# Redesigning a nanobody against a Desulfonatronovibrio nucleotidyltransferase

The starting design was a 126-residue nanobody lying across a largely helical surface of a nucleotidyltransferase family protein from Desulfonatronovibrio magnus. All structures and outcomes here came from a prediction model, and real binding may differ.

Target sequence: MEREHLLTVLREQKPYLRTRFNINKIGLFGSHAKGLADDSSDIDVVVELNSPLGFKFMELCEYLEDVLGGKVDVLTSDGVKQIRLPEIADSIEKETTYV

Starting nanobody: DVQLVESGGGLVQAGGSLRLSCAASGFTFSDYAMYWGRQAPGKGREWVSGITRKTGTTAYASSVKGRFTISRDNAKNTLYLQMNNLKPEDTALYYCVKNKYPPGYYTPDSEPELYWGQGTQVTVSS

Residues are numbered sequentially along each chain, not by an antibody scheme. The binder's Y35, W47, V97, L114 and W116 gathered around the target's F55, with Y35 also touching the target's M58. Farther along the same helix, CDR2 met the target's acidic E62, E65 and D66: the binder's R53 and K54 made salt bridges, while T55 and T57 made hydrogen bonds. The long CDR3 reached over to the target's Y16, T19 and R20.

Each mutant was built on, and compared with, the best design up to that point, called the template.

## P103D and G104H

Replacing P103 with aspartate and G104 with histidine reduced predicted binding. In the template, these CDR3 residues had rested against the target's E62 and grazed its Y16 and Y63, respectively. The model could not place the mutant reliably. An acid near E62 may have been repelled, or the loop may have needed proline and glycine for its shape, but the two replacements could not be separated.

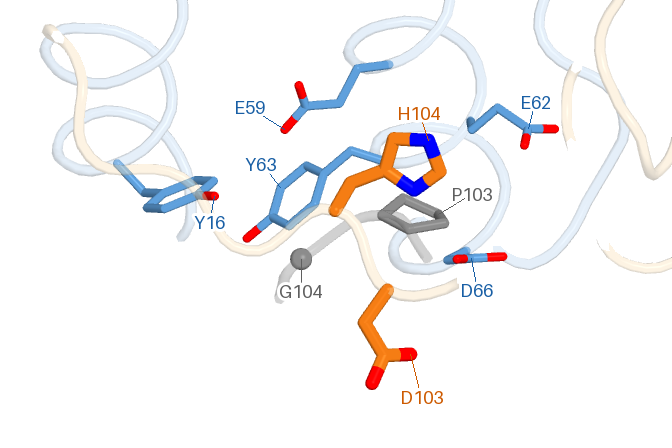
P103D and G104H laid onto the template's pose near the target's Y16, E62 and Y63, with old side chains gray, new ones orange and target residues blue. The close-ups each come from a single predicted structure, whose polar contacts are dashed; some don't hold up in repeat predictions, and the text doesn't count them.

## Y106K

With Y106K in CDR3, predicted binding was unchanged. The tyrosine had leaned on the target's R20 and made a backbone hydrogen bond to its Y16. Lysine found no lasting partner, and the binder's P103 also left the target's E62, suggesting that these contacts contributed little.

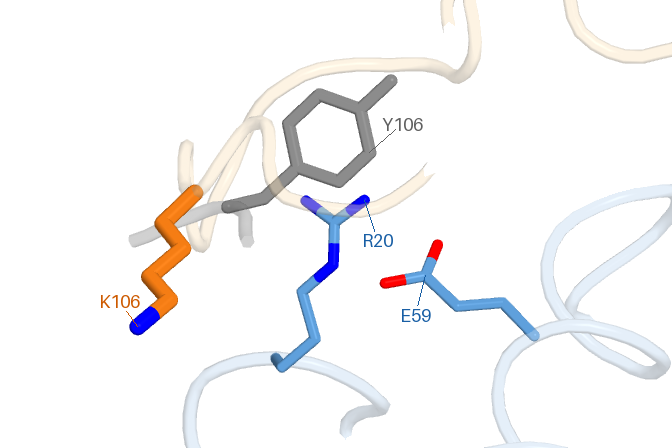
Y106K with the target's R20 and E59.

## Y105E

Y105E, next door, brought neither a predicted gain nor a loss. Neither side chain held on to the target, so the added charge had no evident partner. The backbone hydrogen bond from the binder's Y106 to the target's Y16 disappeared, again at no apparent cost.

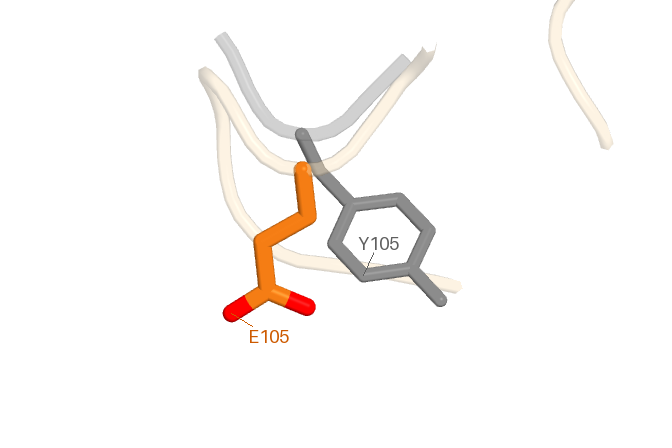
Y105E, with no target residue near enough to be drawn.

## Y35H and T57S

Together, Y35H in CDR1 and T57S in CDR2 made the nanobody more likely to bind, by the model. Histidine kept the tyrosine's contacts with the target's F55 and M58 using a smaller ring. Serine kept the hydrogen bond to the target's E65 and added one to the backbone of its V72, while the binder's Y106 lost its bond to the target's Y16.

Shedding threonine's methyl group may have let the hydroxyl approach the strand that carries V72, although either replacement could have produced the gain. Both entered the template.

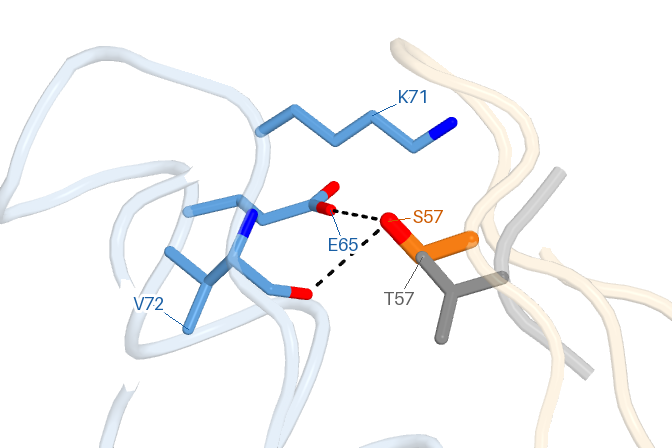
T57S with the target's E65, K71 and V72.

## A59I and Y106D

Pairing A59I with Y106D left predicted binding about where it was. Isoleucine extended the alanine's contact with the target's F57 to M58 and C61. Aspartate formed a salt bridge with the target's R20, but also sat close to its like-charged E59.

Elsewhere, CDR3 gained backbone hydrogen bonds, while the binder's S57 lost its bond to the target's V72. Gains and losses may have cancelled, and the template stayed as it was.

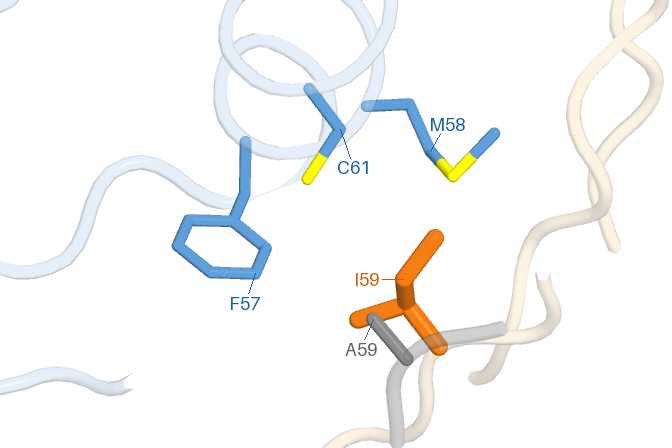
A59I with the target's F57, M58 and C61.

## R53K

The conservative replacement R53K made no clear difference to predicted binding. Arginine had formed salt bridges with the target's E62 and D66. Lysine kept the bridge and the backbone hydrogen bond to E62 but no longer reached D66, which suggested that the D66 bridge was dispensable.

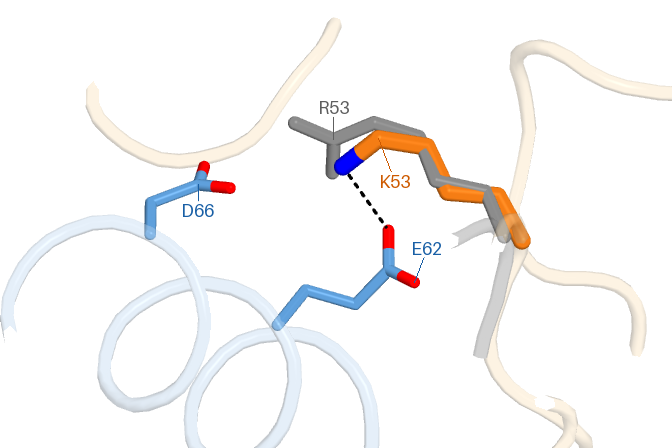
R53K with the target's E62 and D66.

## A33K

A33K in CDR1 was a predicted loss. Alanine had sat against the target's E62, and lysine formed a salt bridge with it while touching the target's M58. However, the binder's R53 lost its backbone hydrogen bond and close fit to E62, along with its bridge to the target's D66. The longer side chain probably disturbed the seating of CDR2, outweighing the favorable charge.

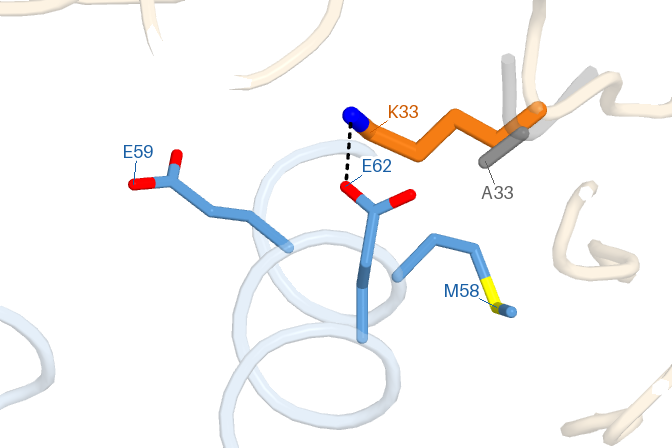
A33K with the target's M58, E59 and E62.

## T52A

Trimming CDR2 with T52A left the nanobody about as likely to bind, by the model. Threonine had touched the target's E62 and E65, whereas alanine reached only E62. The binder's A33 and W47 also lost contact with the target's E62 and M58, respectively. Threonine's hydroxyl and branch seemed unnecessary in this template.

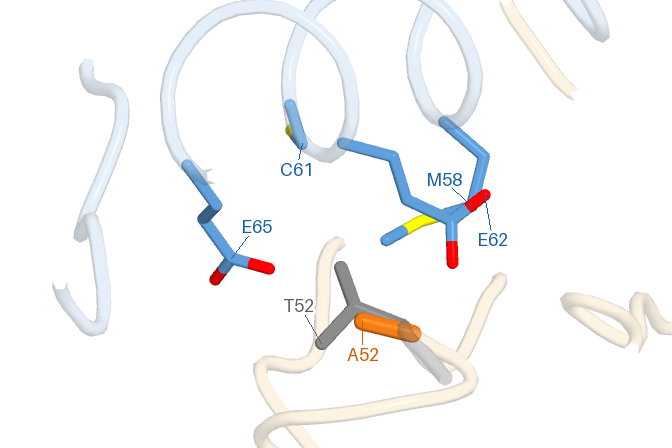
T52A with the target's M58, C61, E62 and E65.

## A33Y

Predicted binding was reduced by A33Y. Where alanine had touched only the target's E62, tyrosine spread over M58, E59 and E62 and hydrogen-bonded to the last. Yet the binder's R53 again lost its backbone bond to E62 and its bridge to the target's D66. Two chemically different side chains had now caused similar disruption, pointing to size as the likely problem.

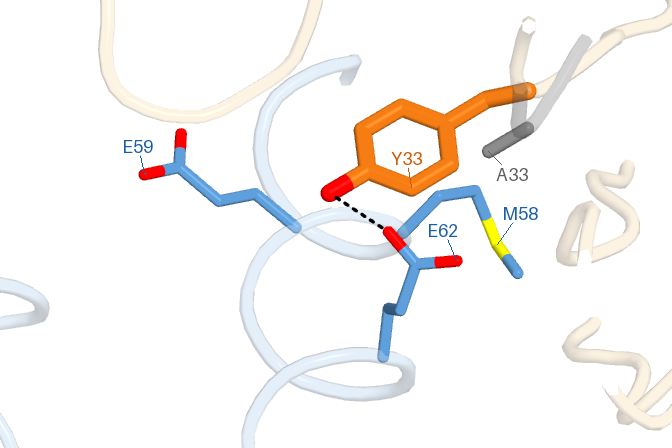
A33Y with the target's M58, E59 and E62.

## T107Y

T107Y had no appreciable effect on predicted binding. This CDR3 position hydrogen-bonded to the target's R20 through its backbone, which tyrosine could do as well as threonine. The ring added no contact of its own.

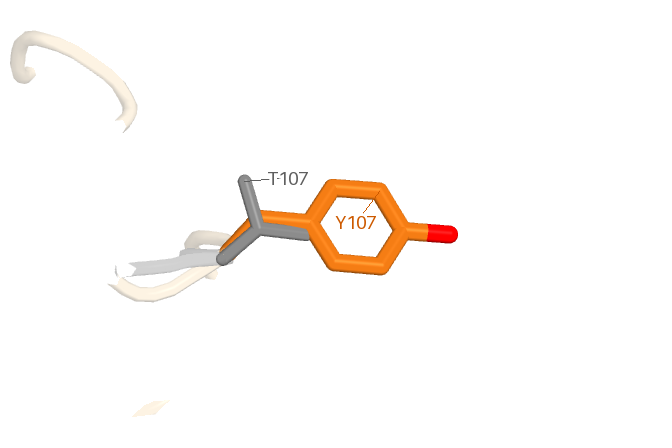
T107Y, with no target residue drawn.

## S110V

Predicted binding also held steady with S110V. Like the binder's T107, S110 bonded to the target's R20 through its main chain. Valine preserved that bond, so the serine hydroxyl appeared to matter little.

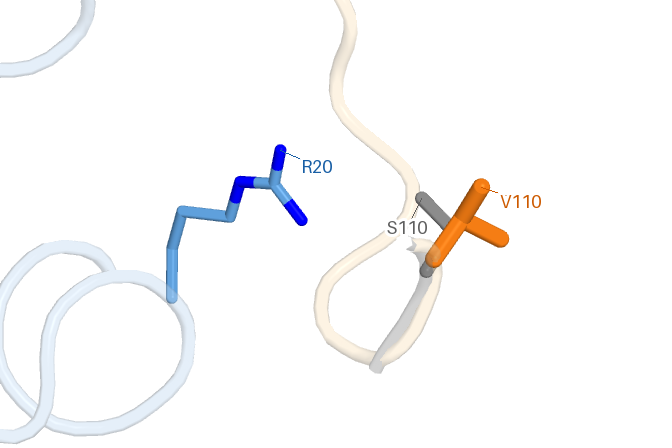
S110V with the target's R20.

## T55P

The T55P mutant was less likely to bind, by the model. This CDR2 threonine had hydrogen-bonded to the target's E65 and lain against both E65 and K71. Proline kept only a backbone hydrogen bond to K71, and the binder's W47 and K54 lost their respective contacts with the target's M58 and D66. Proline restricts the backbone and has little reach, so it may have bent the loop while leaving this patch uncovered.

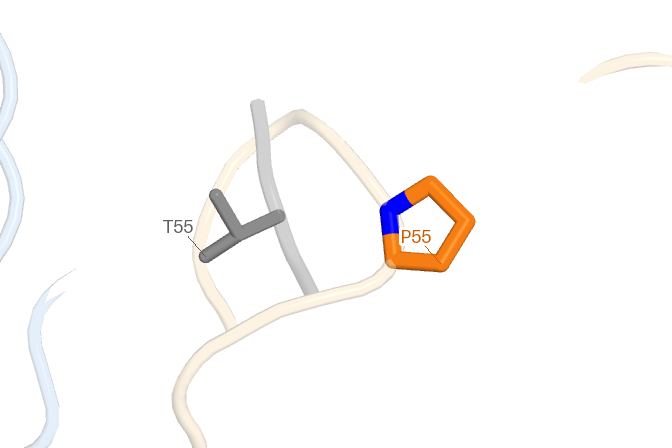
T55P, with the old binder laid onto the new pose and no target residue near enough to be drawn.

## G50Y

G50Y produced a large predicted loss. The CDR2 glycine had only just brushed the target's M58, and with tyrosine there the model found no dependable way to seat the nanobody. Glycine's lack of a side chain probably left room for the target's helix, room that a bulky ring would take away.

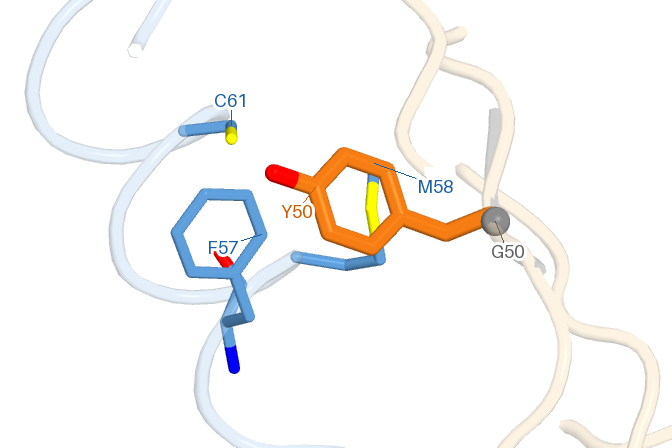
G50Y laid onto the template's pose, with the target's F57, M58 and C61.

## T52S and Y101E

Combining T52S with Y101E left predicted binding essentially unchanged. Like alanine before it, serine touched the target's E62 but no longer its E65. The binder's position 101 had no persistent target contact with either side chain. Several nearby contacts lapsed, including the salt bridge from the binder's R53 to the target's E62, so even that charge pair did not seem essential.

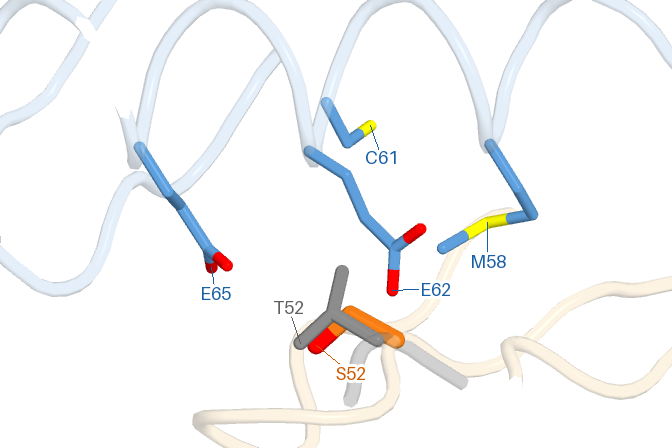
T52S with the target's M58, C61, E62 and E65.

## K100E and Y106P

The CDR3 mutant carrying K100E and Y106P was no more or less likely to bind, by the model. Position 100 engaged the target with neither charge. Proline gave up the tyrosine's contact with the target's R20 and merely skimmed its E59, while the binder's P108 and S110 let go of the target's T19 and R20. This stretch of the loop again appeared tolerant.

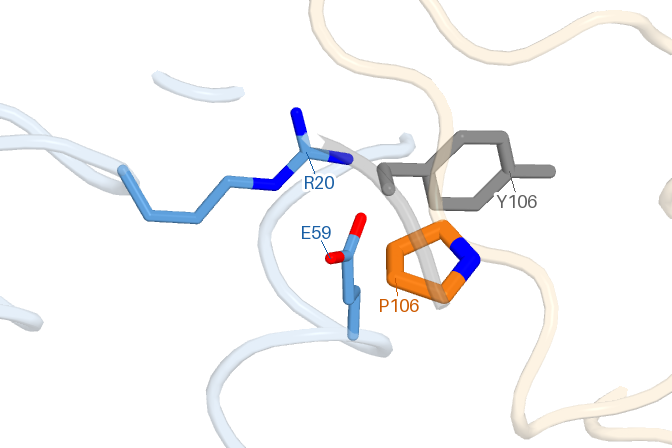
Y106P with the target's R20 and E59.

## N99Y

N99Y improved predicted binding. The asparagine, near the start of CDR3, had made no consistent contact with the target. Tyrosine lay against the target's E59 and hydrogen-bonded to it, although the binder's P103 slipped off the target's E62. A long ring tipped with a hydroxyl could plausibly span a gap that asparagine could not. Y99 was carried into the template.

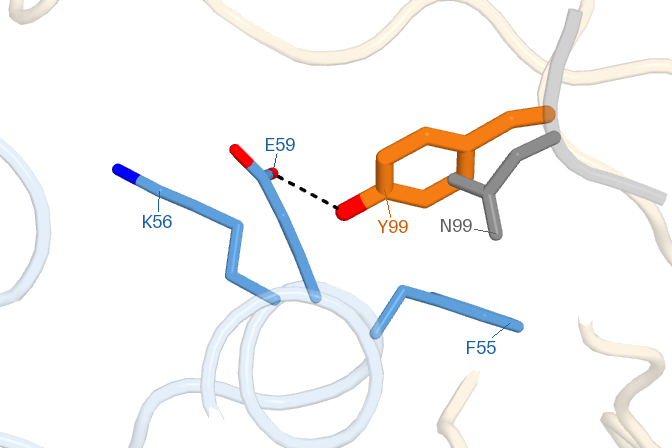
N99Y with the target's F55, K56 and E59.

## T55Y

T55Y gave a predicted gain. Tyrosine gave up the threonine's hydrogen bond to the target's E65, but covered E65 and the G69, G70 and K71 loop beyond it. The binder's T52 gained contact with the target's C61, and S57 engaged the target's E65 and V72 more fully. Meanwhile, the binder's R53 and K54 both lost their salt bridges to the target's D66.

Glycines leave the backbone exposed, offering a good surface for a flat ring. Since proline and tyrosine both lost the E65 hydrogen bond, coverage of this patch may better explain their opposite outcomes. This mutant became the template.

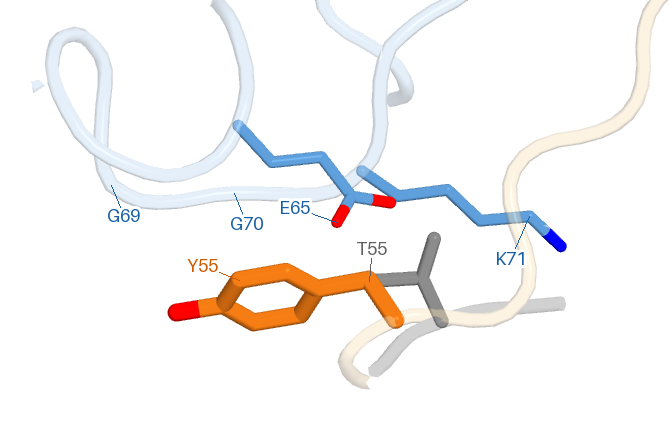
T55Y with the target's E65, G69, G70 and K71.

## H35F and P112S

With H35F and P112S together, predicted binding was greatly reduced. Phenylalanine touched the target's F55 and M58 just as histidine had, while serine lost the proline's contact with the target's K56. The binder's W47 also came away from the target's F57, and P108 and S110 from its T19 and R20.

Losing proline may have loosened CDR3, or position 35 may have needed a ring with a polar group. The contacts did not fully explain the size of the loss, and neither replacement was tried alone.

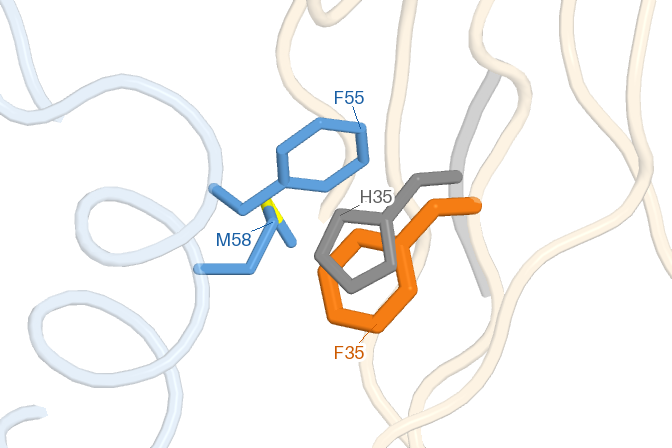
H35F with the target's F55 and M58.

## Y99A

Cutting the CDR3 tyrosine back with Y99A was a predicted loss. In this template, Y99 hydrogen-bonded to the target's backbone at F55 and E59. Alanine made no stable contact, and the binder's P112 lost touch with the target's K56. Together with N99Y, this suggested that the position needed tyrosine's reach and hydrogen bonding, and Y99 was retained.

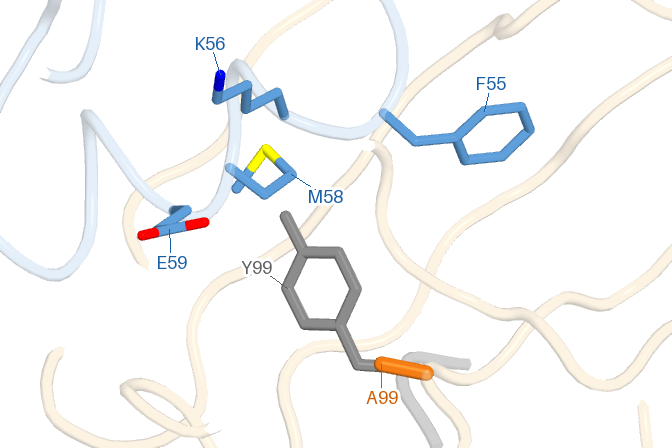
Y99A with the target's F55, K56, M58 and E59.

## The final design

The best design carried Y35H, T55Y, T57S and N99Y. By the model, it was far more likely to bind than the starting nanobody, though its predicted interface was only moderately confident.

Final nanobody: DVQLVESGGGLVQAGGSLRLSCAASGFTFSDYAMHWGRQAPGKGREWVSGITRKYGSTAYASSVKGRFTISRDNAKNTLYLQMNNLKPEDTALYYCVKYKYPPGYYTPDSEPELYWGQGTQVTVSS

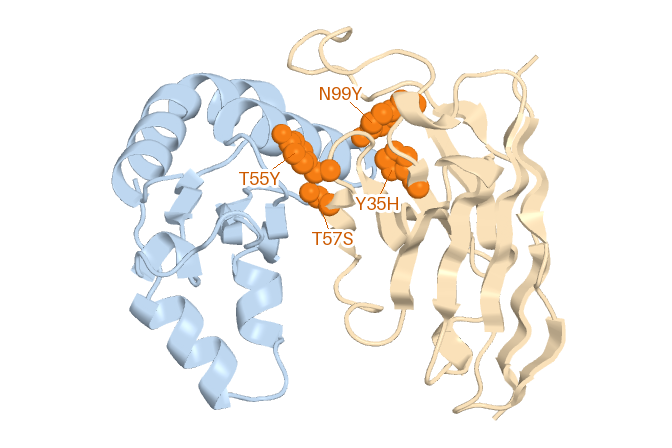
The final complex, with the target pale blue, the binder pale orange and the side chains that differ from the start as orange spheres.

## What this target wants from a binder

The predictions favored a binder that enclosed the target's F55 and M58. Aromatic and aliphatic side chains at W47, V97, L114 and W116 formed much of that enclosure, though none was varied. The binder's H35 completed it, with support only from mutants carrying a second replacement.

The clearest predicted gains from single replacements came from tyrosines: one at binder position 99, hydrogen-bonding to the target's helix at F55 and E59, and one at position 55, covering the target's E65 and glycine-rich loop. Serine at binder position 57, bonding to the target's E65 and V72, was favored in combination with H35.

The predictions also favored keeping the binder's A33 and G50 small, avoiding proline at position 55 and, less certainly, preserving P103, G104 and P112. Binder positions 52, 105, 106, 107 and 110 tolerated the replacements tried. Although the target's helix was acidic, its salt bridges often seemed expendable, and the model favored a close fit along that helix over extra charge pairs.